One lysine stands out at this site on a putative NAD(P)H nitroreductase from Gracilibacillus. It projects from a helix and meets the starting binder through a salt bridge, a backbone hydrogen bond and an aromatic ring. That binder is a 68-residue miniprotein, and each trial makes substitutions in the best design so far. Every structure and outcome here comes from computer prediction, not measurement.

Target sequence: MDLKQLIKDRRSIAAYKEDAVSADLMKELLDVAVWVPNHKMTEPWRFVFVTDETKKKLAEINRDIAKEKAKNASEEELEQIGEIGYQKIMSVPFIIFVINQVNPIEKLIEEDYASASCLIQNFSLLAWEKGLSVFWKTGKLAFCEETADLIRLQDNERVIGLLQVGYPAKDQSPVMRIPATDRITELS

Starting binder: NEDKEEIEISDEAIDELNKYLDENGFDFTPAEVRLLMKLFQLRNPSFDGDLDEETMEAIFELAKIFEF

The lysine is the target's Lys88. The binder's third and fourth helices sit against the nearby helical surface around the target's Ile81 and Ile84, while binder loops reach the target's Ala14, Lys137 and Lys170.

## Trial 1: Leu35, Leu36 and Ile65

Leu35 to Met and Leu36 to Glu change third-helix residues that respectively pack against and graze the target's Ile84. Ile65 to Glu changes a fourth-helix contact with the target's Ala66, Ala70 and Ile81.

Predicted binding is about the same. Met35 extends to the target's Glu83 and Gln87, while Glu65 makes no lasting contact. Gains and losses may cancel, or Ile65 may be dispensable.

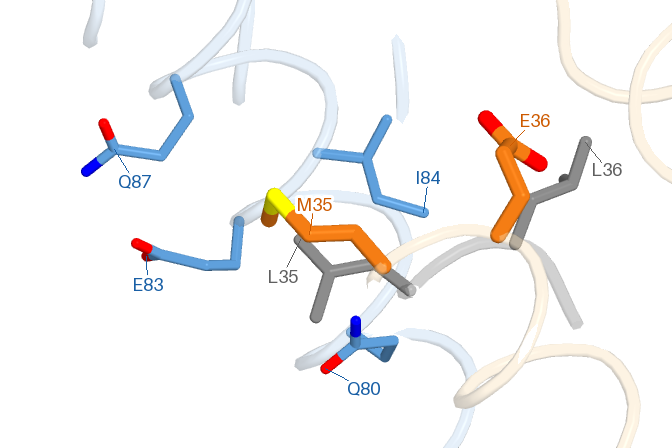
Leu35 to Met and Leu36 to Glu near the target's Gln80, Glu83, Ile84 and Gln87, with old side chains gray, new ones orange and target residues blue. The close-ups each come from a single predicted structure, whose polar contacts are dashed; the text goes by what most predictions agree on, which may be fewer bonds.

## Trial 2: Glu32

Glu32 to Ser replaces the third-helix residue that forms the salt bridge with the target's Lys88.

The variant is a poorer predicted binder and cannot be placed confidently on the target. Serine is short and uncharged, so the lost charge pair is the likely cause.

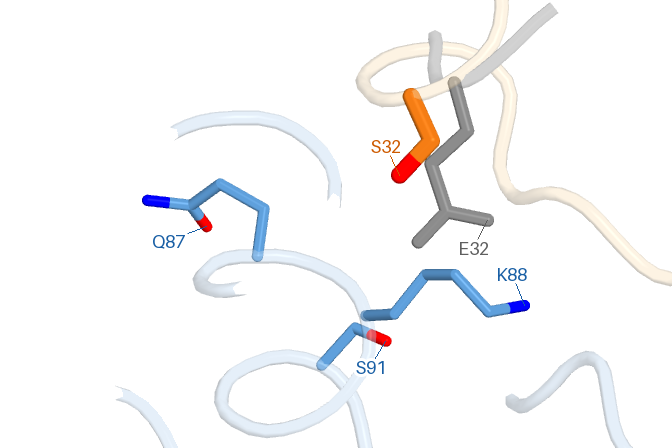
Glu32 to Ser beside the target's Gln87, Lys88 and Ser91.

## Trial 3: Asn1 and Asp22

Asn1 to His alters the tip of the chain, which has no steady target contact. Asp22 to Glu lengthens a second-helix acid paired with the target's Lys170.

Expected binding barely moves. His1 stays free and Glu22 keeps the salt bridge, so either acid seems able to reach the flexible lysine.

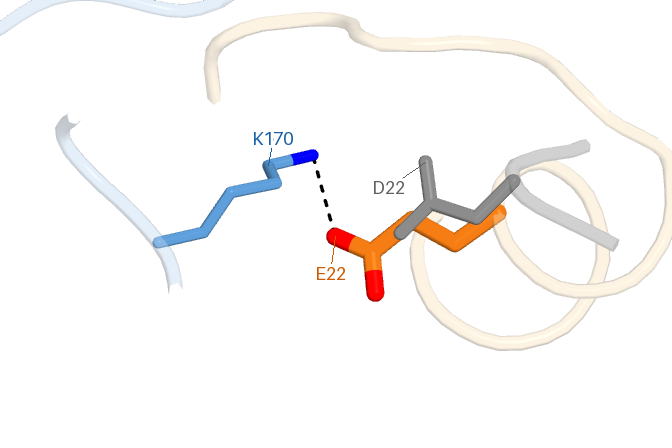
Asp22 to Glu next to the target's Lys170.

## Trial 4: Leu42 and Phe66

Leu42 to Phe enlarges a third-helix residue resting on the target's Glu76 and Glu77. Phe66 to Ser shrinks a fourth-helix residue covering the target's Ala66, Ile81, Ile84 and Gly85.

This design is expected to be a much weaker binder, with no reliable pose. Serine probably leaves that hydrophobic patch uncovered, though the new ring at position 42 could also interfere.

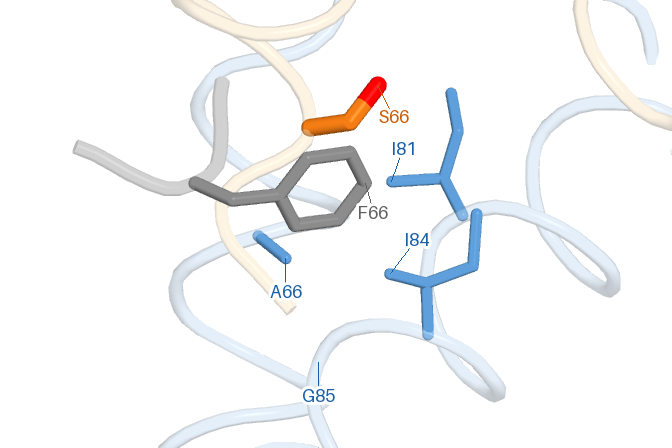
Phe66 to Ser, laid onto the earlier pose, with the target's Ala66, Ile81, Ile84 and Gly85.

## Trial 5: Asp27 and Thr29

Asp27 to Asn neutralizes a loop residue that pairs with the target's Lys170 and hydrogen bonds to its Gln172 and Ala14 backbone. Thr29 to Ser trims a neighbor that brushes the target's Ala15.

The result is a comparable predicted binder. Asn27 loses the salt bridge but bonds to the target backbone at Ser12 and Ala14. Size and hydrogen bonding may matter more here than negative charge.

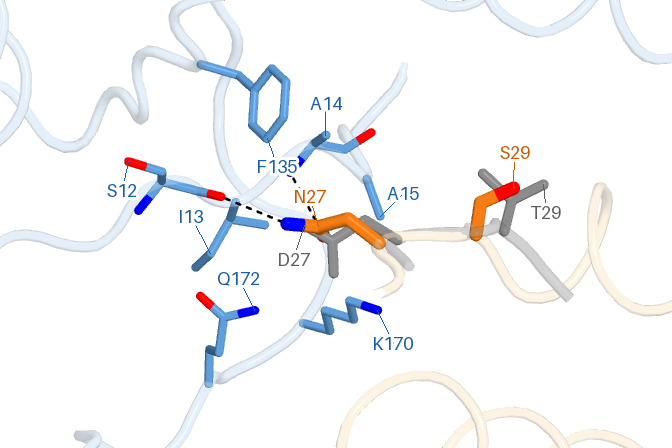
Asp27 to Asn and Thr29 to Ser near the target's Ser12, Ala14, Ala15 and Lys170.

## Trial 6: Asp22, Arg43 and Glu67

Asp22 to Trp and Arg43 to Pro remove salt bridges to the target's Lys170 and Glu77, respectively. Glu67 to Trp changes a tail residue that shares a backbone hydrogen bond with the target's Lys69.

Together they give a poorer predicted binder whose placement is uncertain. Proline may disturb the third helix, but either bulky tryptophan could contribute.

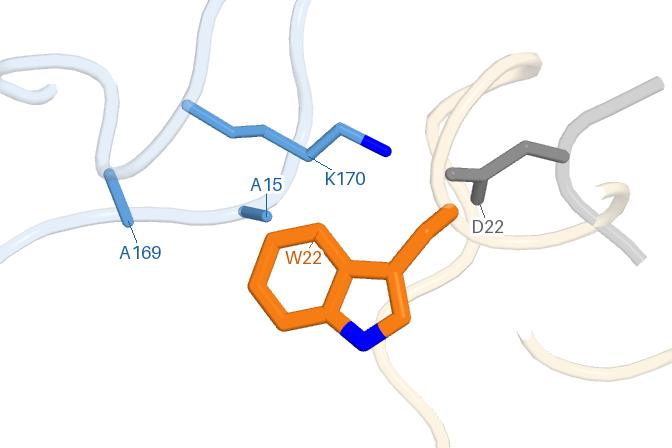
Asp22 to Trp near the target's Ala15, Ala169 and Lys170.

## Trial 7: Ile65 and Glu67

Ile65 to Leu reshapes the contact with the target's Ala66, Ala70 and Ile81. Glu67 to Ala shortens the residue bonded to the target's Lys69.

The prediction is essentially unchanged. Leu65 packs on the target's Lys69, Ala70 and Ile81, and Ala67 preserves the backbone bond, which apparently needs no help from glutamate's side chain.

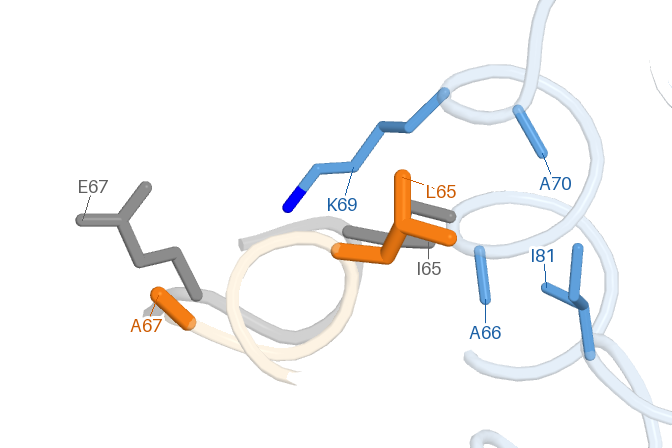
Ile65 to Leu and Glu67 to Ala with the target's Ala66, Lys69, Ala70 and Ile81.

## Trial 8: Leu35

Leu35 to Tyr puts a ring where leucine packs on the target's Ile84 and shares a backbone hydrogen bond with its Gln80.

A weaker binder is expected, and no convincing pose emerges. Since flexible methionine was tolerated, tyrosine is probably too broad and rigid for this space.

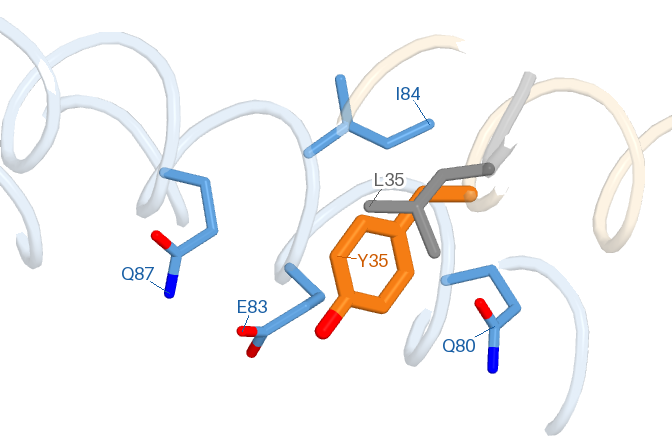
Leu35 to Tyr facing the target's Gln80, Glu83, Ile84 and Gln87.

## Trial 9: Asp27 and Phe66

Asp27 to Lys reverses the charge facing the target's Lys170. Phe66 to Trp enlarges the ring on the target's Ile81 and Ile84.

The outcome is a far poorer predicted binder, without a dependable pose. Charge repulsion and crowding are both plausible, and this trial cannot separate them.

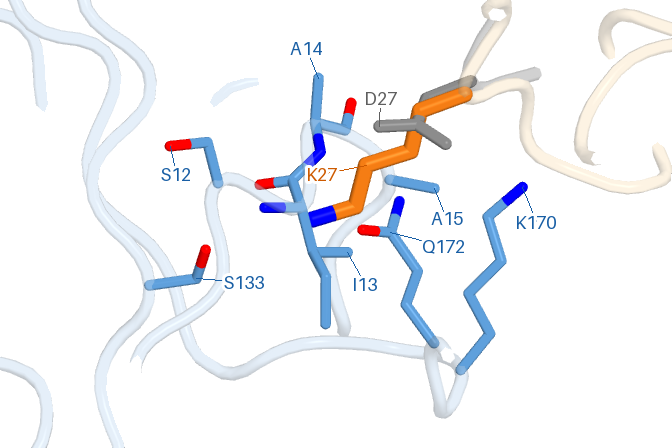
Asp27 to Lys, laid onto the earlier pose, near the target's Ala14, Lys170 and Gln172.

## Trial 10: Arg43 and Phe68

Arg43 to Lys swaps the positive group paired with the target's Glu77. Phe68 to Met changes the binder's last residue, which lies on the target's Phe135 and Lys137.

This is a better predicted binder, and both substitutions carry forward. Each new residue keeps its predecessor's partners, and the binder's Asp27 adds packing on the target's Ala15. These similar contacts do not explain the gain.

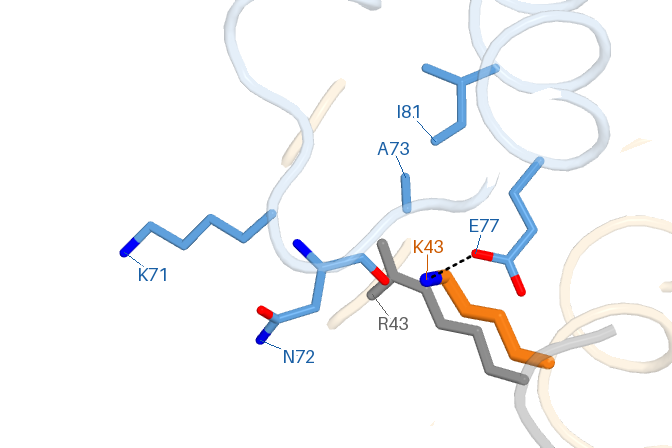
Arg43 to Lys near the target's Ala73, Glu77 and Ile81.

## Trial 11: Leu35 and Leu42

Leu35 to Tyr returns beside the target's Ile84 and Gln87. It comes with Leu42 to Ala, which shortens a residue lying on the target's Glu76, Glu77 and Gln80.

The pair is expected to make a much weaker binder, and its position is unresolved. Tyrosine was already unfavorable alone, and lost packing at position 42 may compound that.

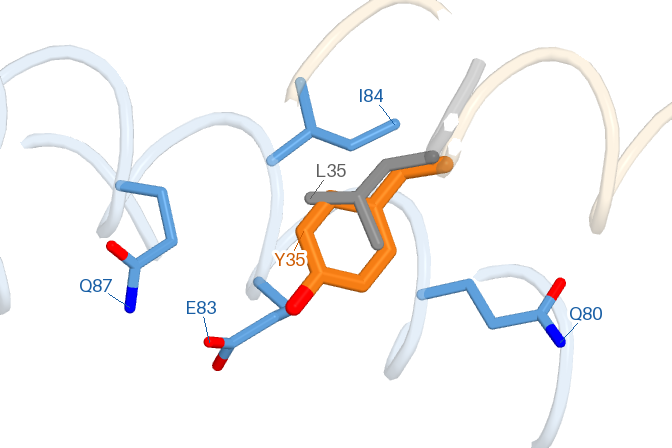
Leu35 to Tyr alongside the target's Gln80, Glu83, Ile84 and Gln87.

## Trial 12: Asp27 and Phe66

Asp27 to Glu lengthens the acid nestled against the target's Ile13, Ala14 and Ala15. Phe66 to Glu replaces the ring covering the target's Ala66, Ile81 and Ile84.

The variant is a poorer predicted binder with no trustworthy pose. Burying a charge against isoleucines is likely costly, and the longer loop residue may also fit badly.

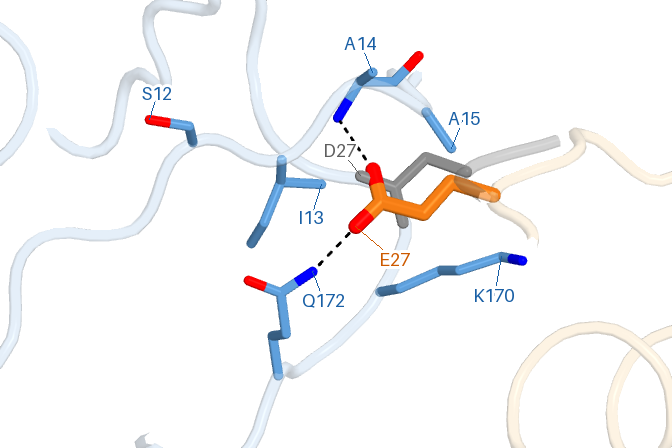
Asp27 to Glu near the target's Ile13, Ala14, Ala15 and Lys170.

## Trial 13: Met68

Met68 to Asp puts an acid at the end of the tail, where methionine touches the target's Phe135 and Lys137.

The design is expected to be a stronger binder, so Asp68 stays. It leaves the target's Phe135, packs on Lys137 and Gly139, and forms a salt bridge with Lys137. Matching that positive charge seems more useful than hydrophobic contact.

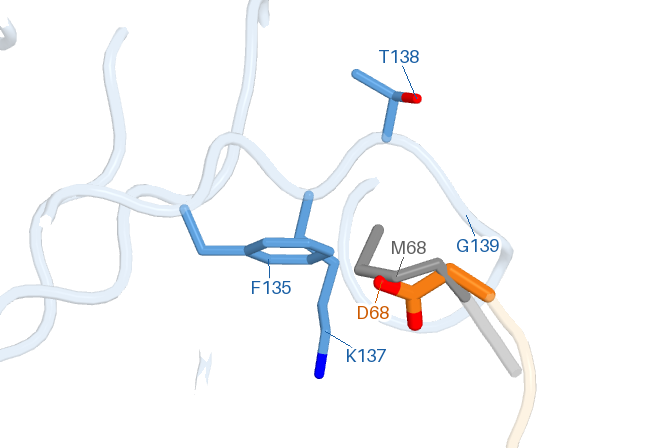
Met68 to Asp with the target's Phe135, Lys137, Thr138 and Gly139.

## Trial 14: Leu39 and Asp68

Leu39 to Asn changes a third-helix residue packed among the target's Glu77, Gln80, Ile81 and Ile84. Asp68 to Tyr removes the acid paired with the target's Lys137.

A far poorer predicted binder results, with no clear placement. Earlier designs tolerated a ring at position 68, so suspicion falls more on polar asparagine facing the isoleucines, though both may count.

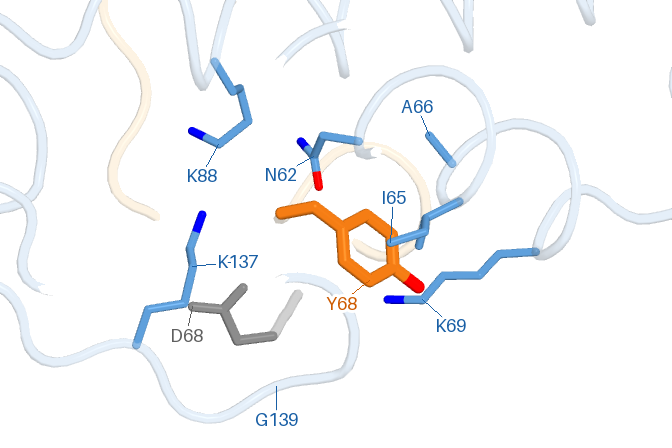
Asp68 to Tyr, laid onto the earlier pose, near the target's Lys69, Lys137 and Gly139.

## Trial 15: Thr29 and Leu39

Thr29 to Lys alters a loop residue skimming the target's Ala15 and Tyr16. Leu39 to Lys adds charge where leucine meets the target's Ile81 and Ile84.

This too is expected to be a much weaker binder, and its pose is unsettled. As with asparagine, losing hydrophobic packing at position 39 is the likelier cause, although Lys29 is not cleared.

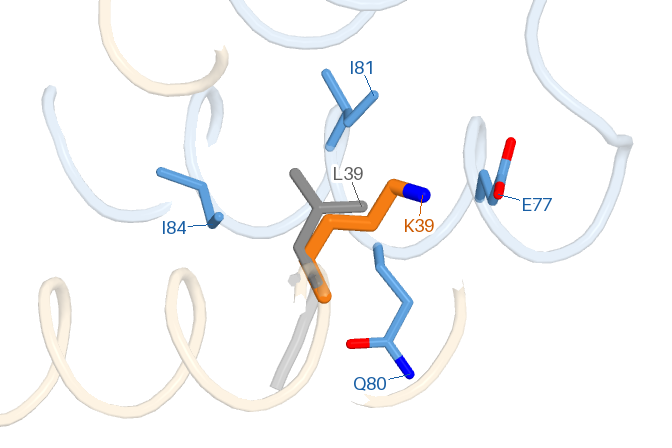
Leu39 to Lys among the target's Glu77, Gln80, Ile81 and Ile84.

## Trial 16: Asn1 and Lys38

Asn1 to His again changes the free end of the chain. Lys38 to Glu reverses the charge of a third-helix residue only just reaching the target's Gln80.

The result is a better predicted binder, and both are kept. Glu38 hydrogen bonds to the target's Gln80. That is the probable source of the gain, since His1 still makes no steady contact.

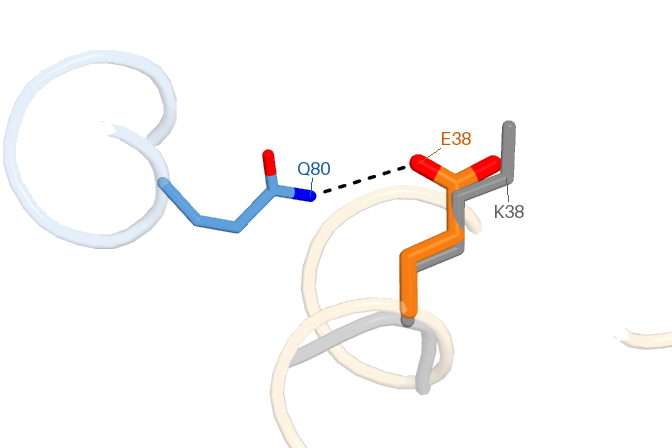
Lys38 to Glu beside the target's Gln80.

## Trial 17: Asn18 and Asp27

Asn18 to His replaces a second-helix residue now hydrogen bonded to the target's Lys170. Asp27 to Glu extends the acid that bonds to the target's Ala14 backbone and Gln172.

The expectation is a weaker binder. His18 loses its contact. Glu27 keeps the salt bridge to the target's Lys170, but trades the Ala14 backbone bond for one to Ala15 and lets go of Gln172. Either disruption could be responsible.

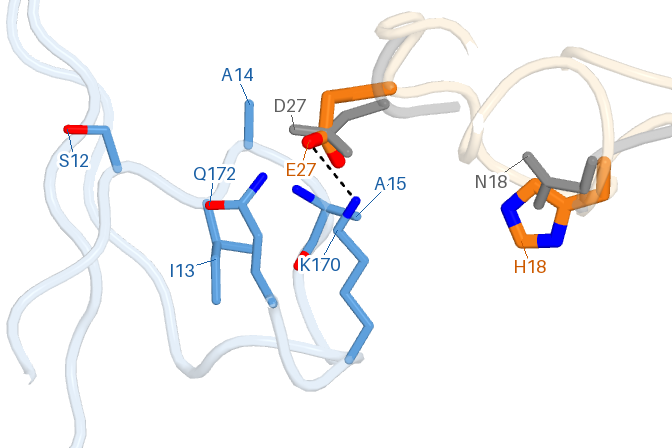
Asp27 to Glu and Asn18 to His near the target's Ala14, Ala15, Lys170 and Gln172.

## Trial 18: Asp22, Phe26 and Leu42

Asp22 to Ser removes a salt bridge to the target's Lys170, and Phe26 to Met changes a loop residue grazing that lysine. Leu42 to Ile reshapes the contact with the target's Glu76, Glu77 and Gln80.

The combination is a better predicted binder and is retained. Ser22 and Met26 only brush the target's Lys170, Ile42 keeps leucine's partners, and the binder's Asp68 gains a hydrogen bond to the target's Thr138 backbone. No single substitution can be credited, but the Asp22 salt bridge appears dispensable.

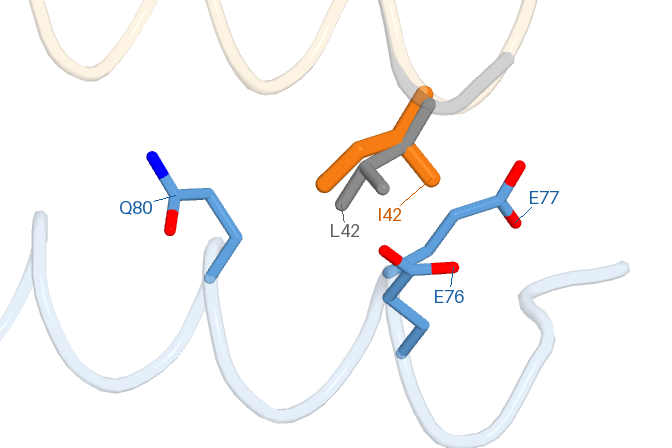
Leu42 to Ile against the target's Glu76, Glu77 and Gln80.

## What this target wants

The design from trial 18 is the best overall, a far better predicted binder than the start, with a confidently modelled interface. It carries His1, Ser22, Met26, Glu38, Ile42, Lys43 and Asp68.

Final binder: HEDKEEIEISDEAIDELNKYLSENGMDFTPAEVRLLMELFQIKNPSFDGDLDEETMEAIFELAKIFED

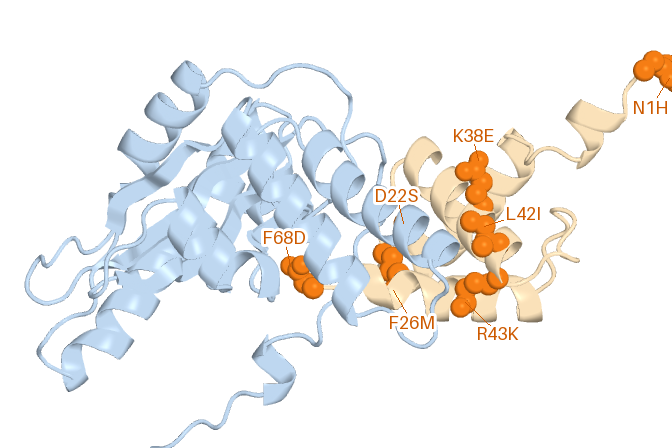
The final complex, with the target pale blue, the binder pale orange and side chains that differ from the start as orange spheres.

The predictions favor hydrophobic residues over the target's Ile81 and Ile84: leucine or methionine at binder position 35, leucine at 39 and phenylalanine at 66. Leucine or isoleucine suits position 42 beside them. Positions 65 and 67 are more forgiving.

Around that center, they favor polar partners on the binder: Glu32 for the target's Lys88, Glu38 for Gln80, a positive residue at 43 for Glu77, and Asp68 near Lys137 and Thr138. In the final model, Asp68 keeps its packing and backbone bond but no longer shows the salt bridge. Binder position 27 seems to need a short aspartate or asparagine that bonds to the target's Ala14 backbone.

The clearest substitutions to avoid are Glu32 to Ser and Leu35 to Tyr, each a poorer predicted binder on its own. On evidence from combined substitutions, the predictions also discourage polar residues at 39 or 66, tryptophan at 66, longer side chains at 27, phenylalanine or alanine at 42, and proline at 43.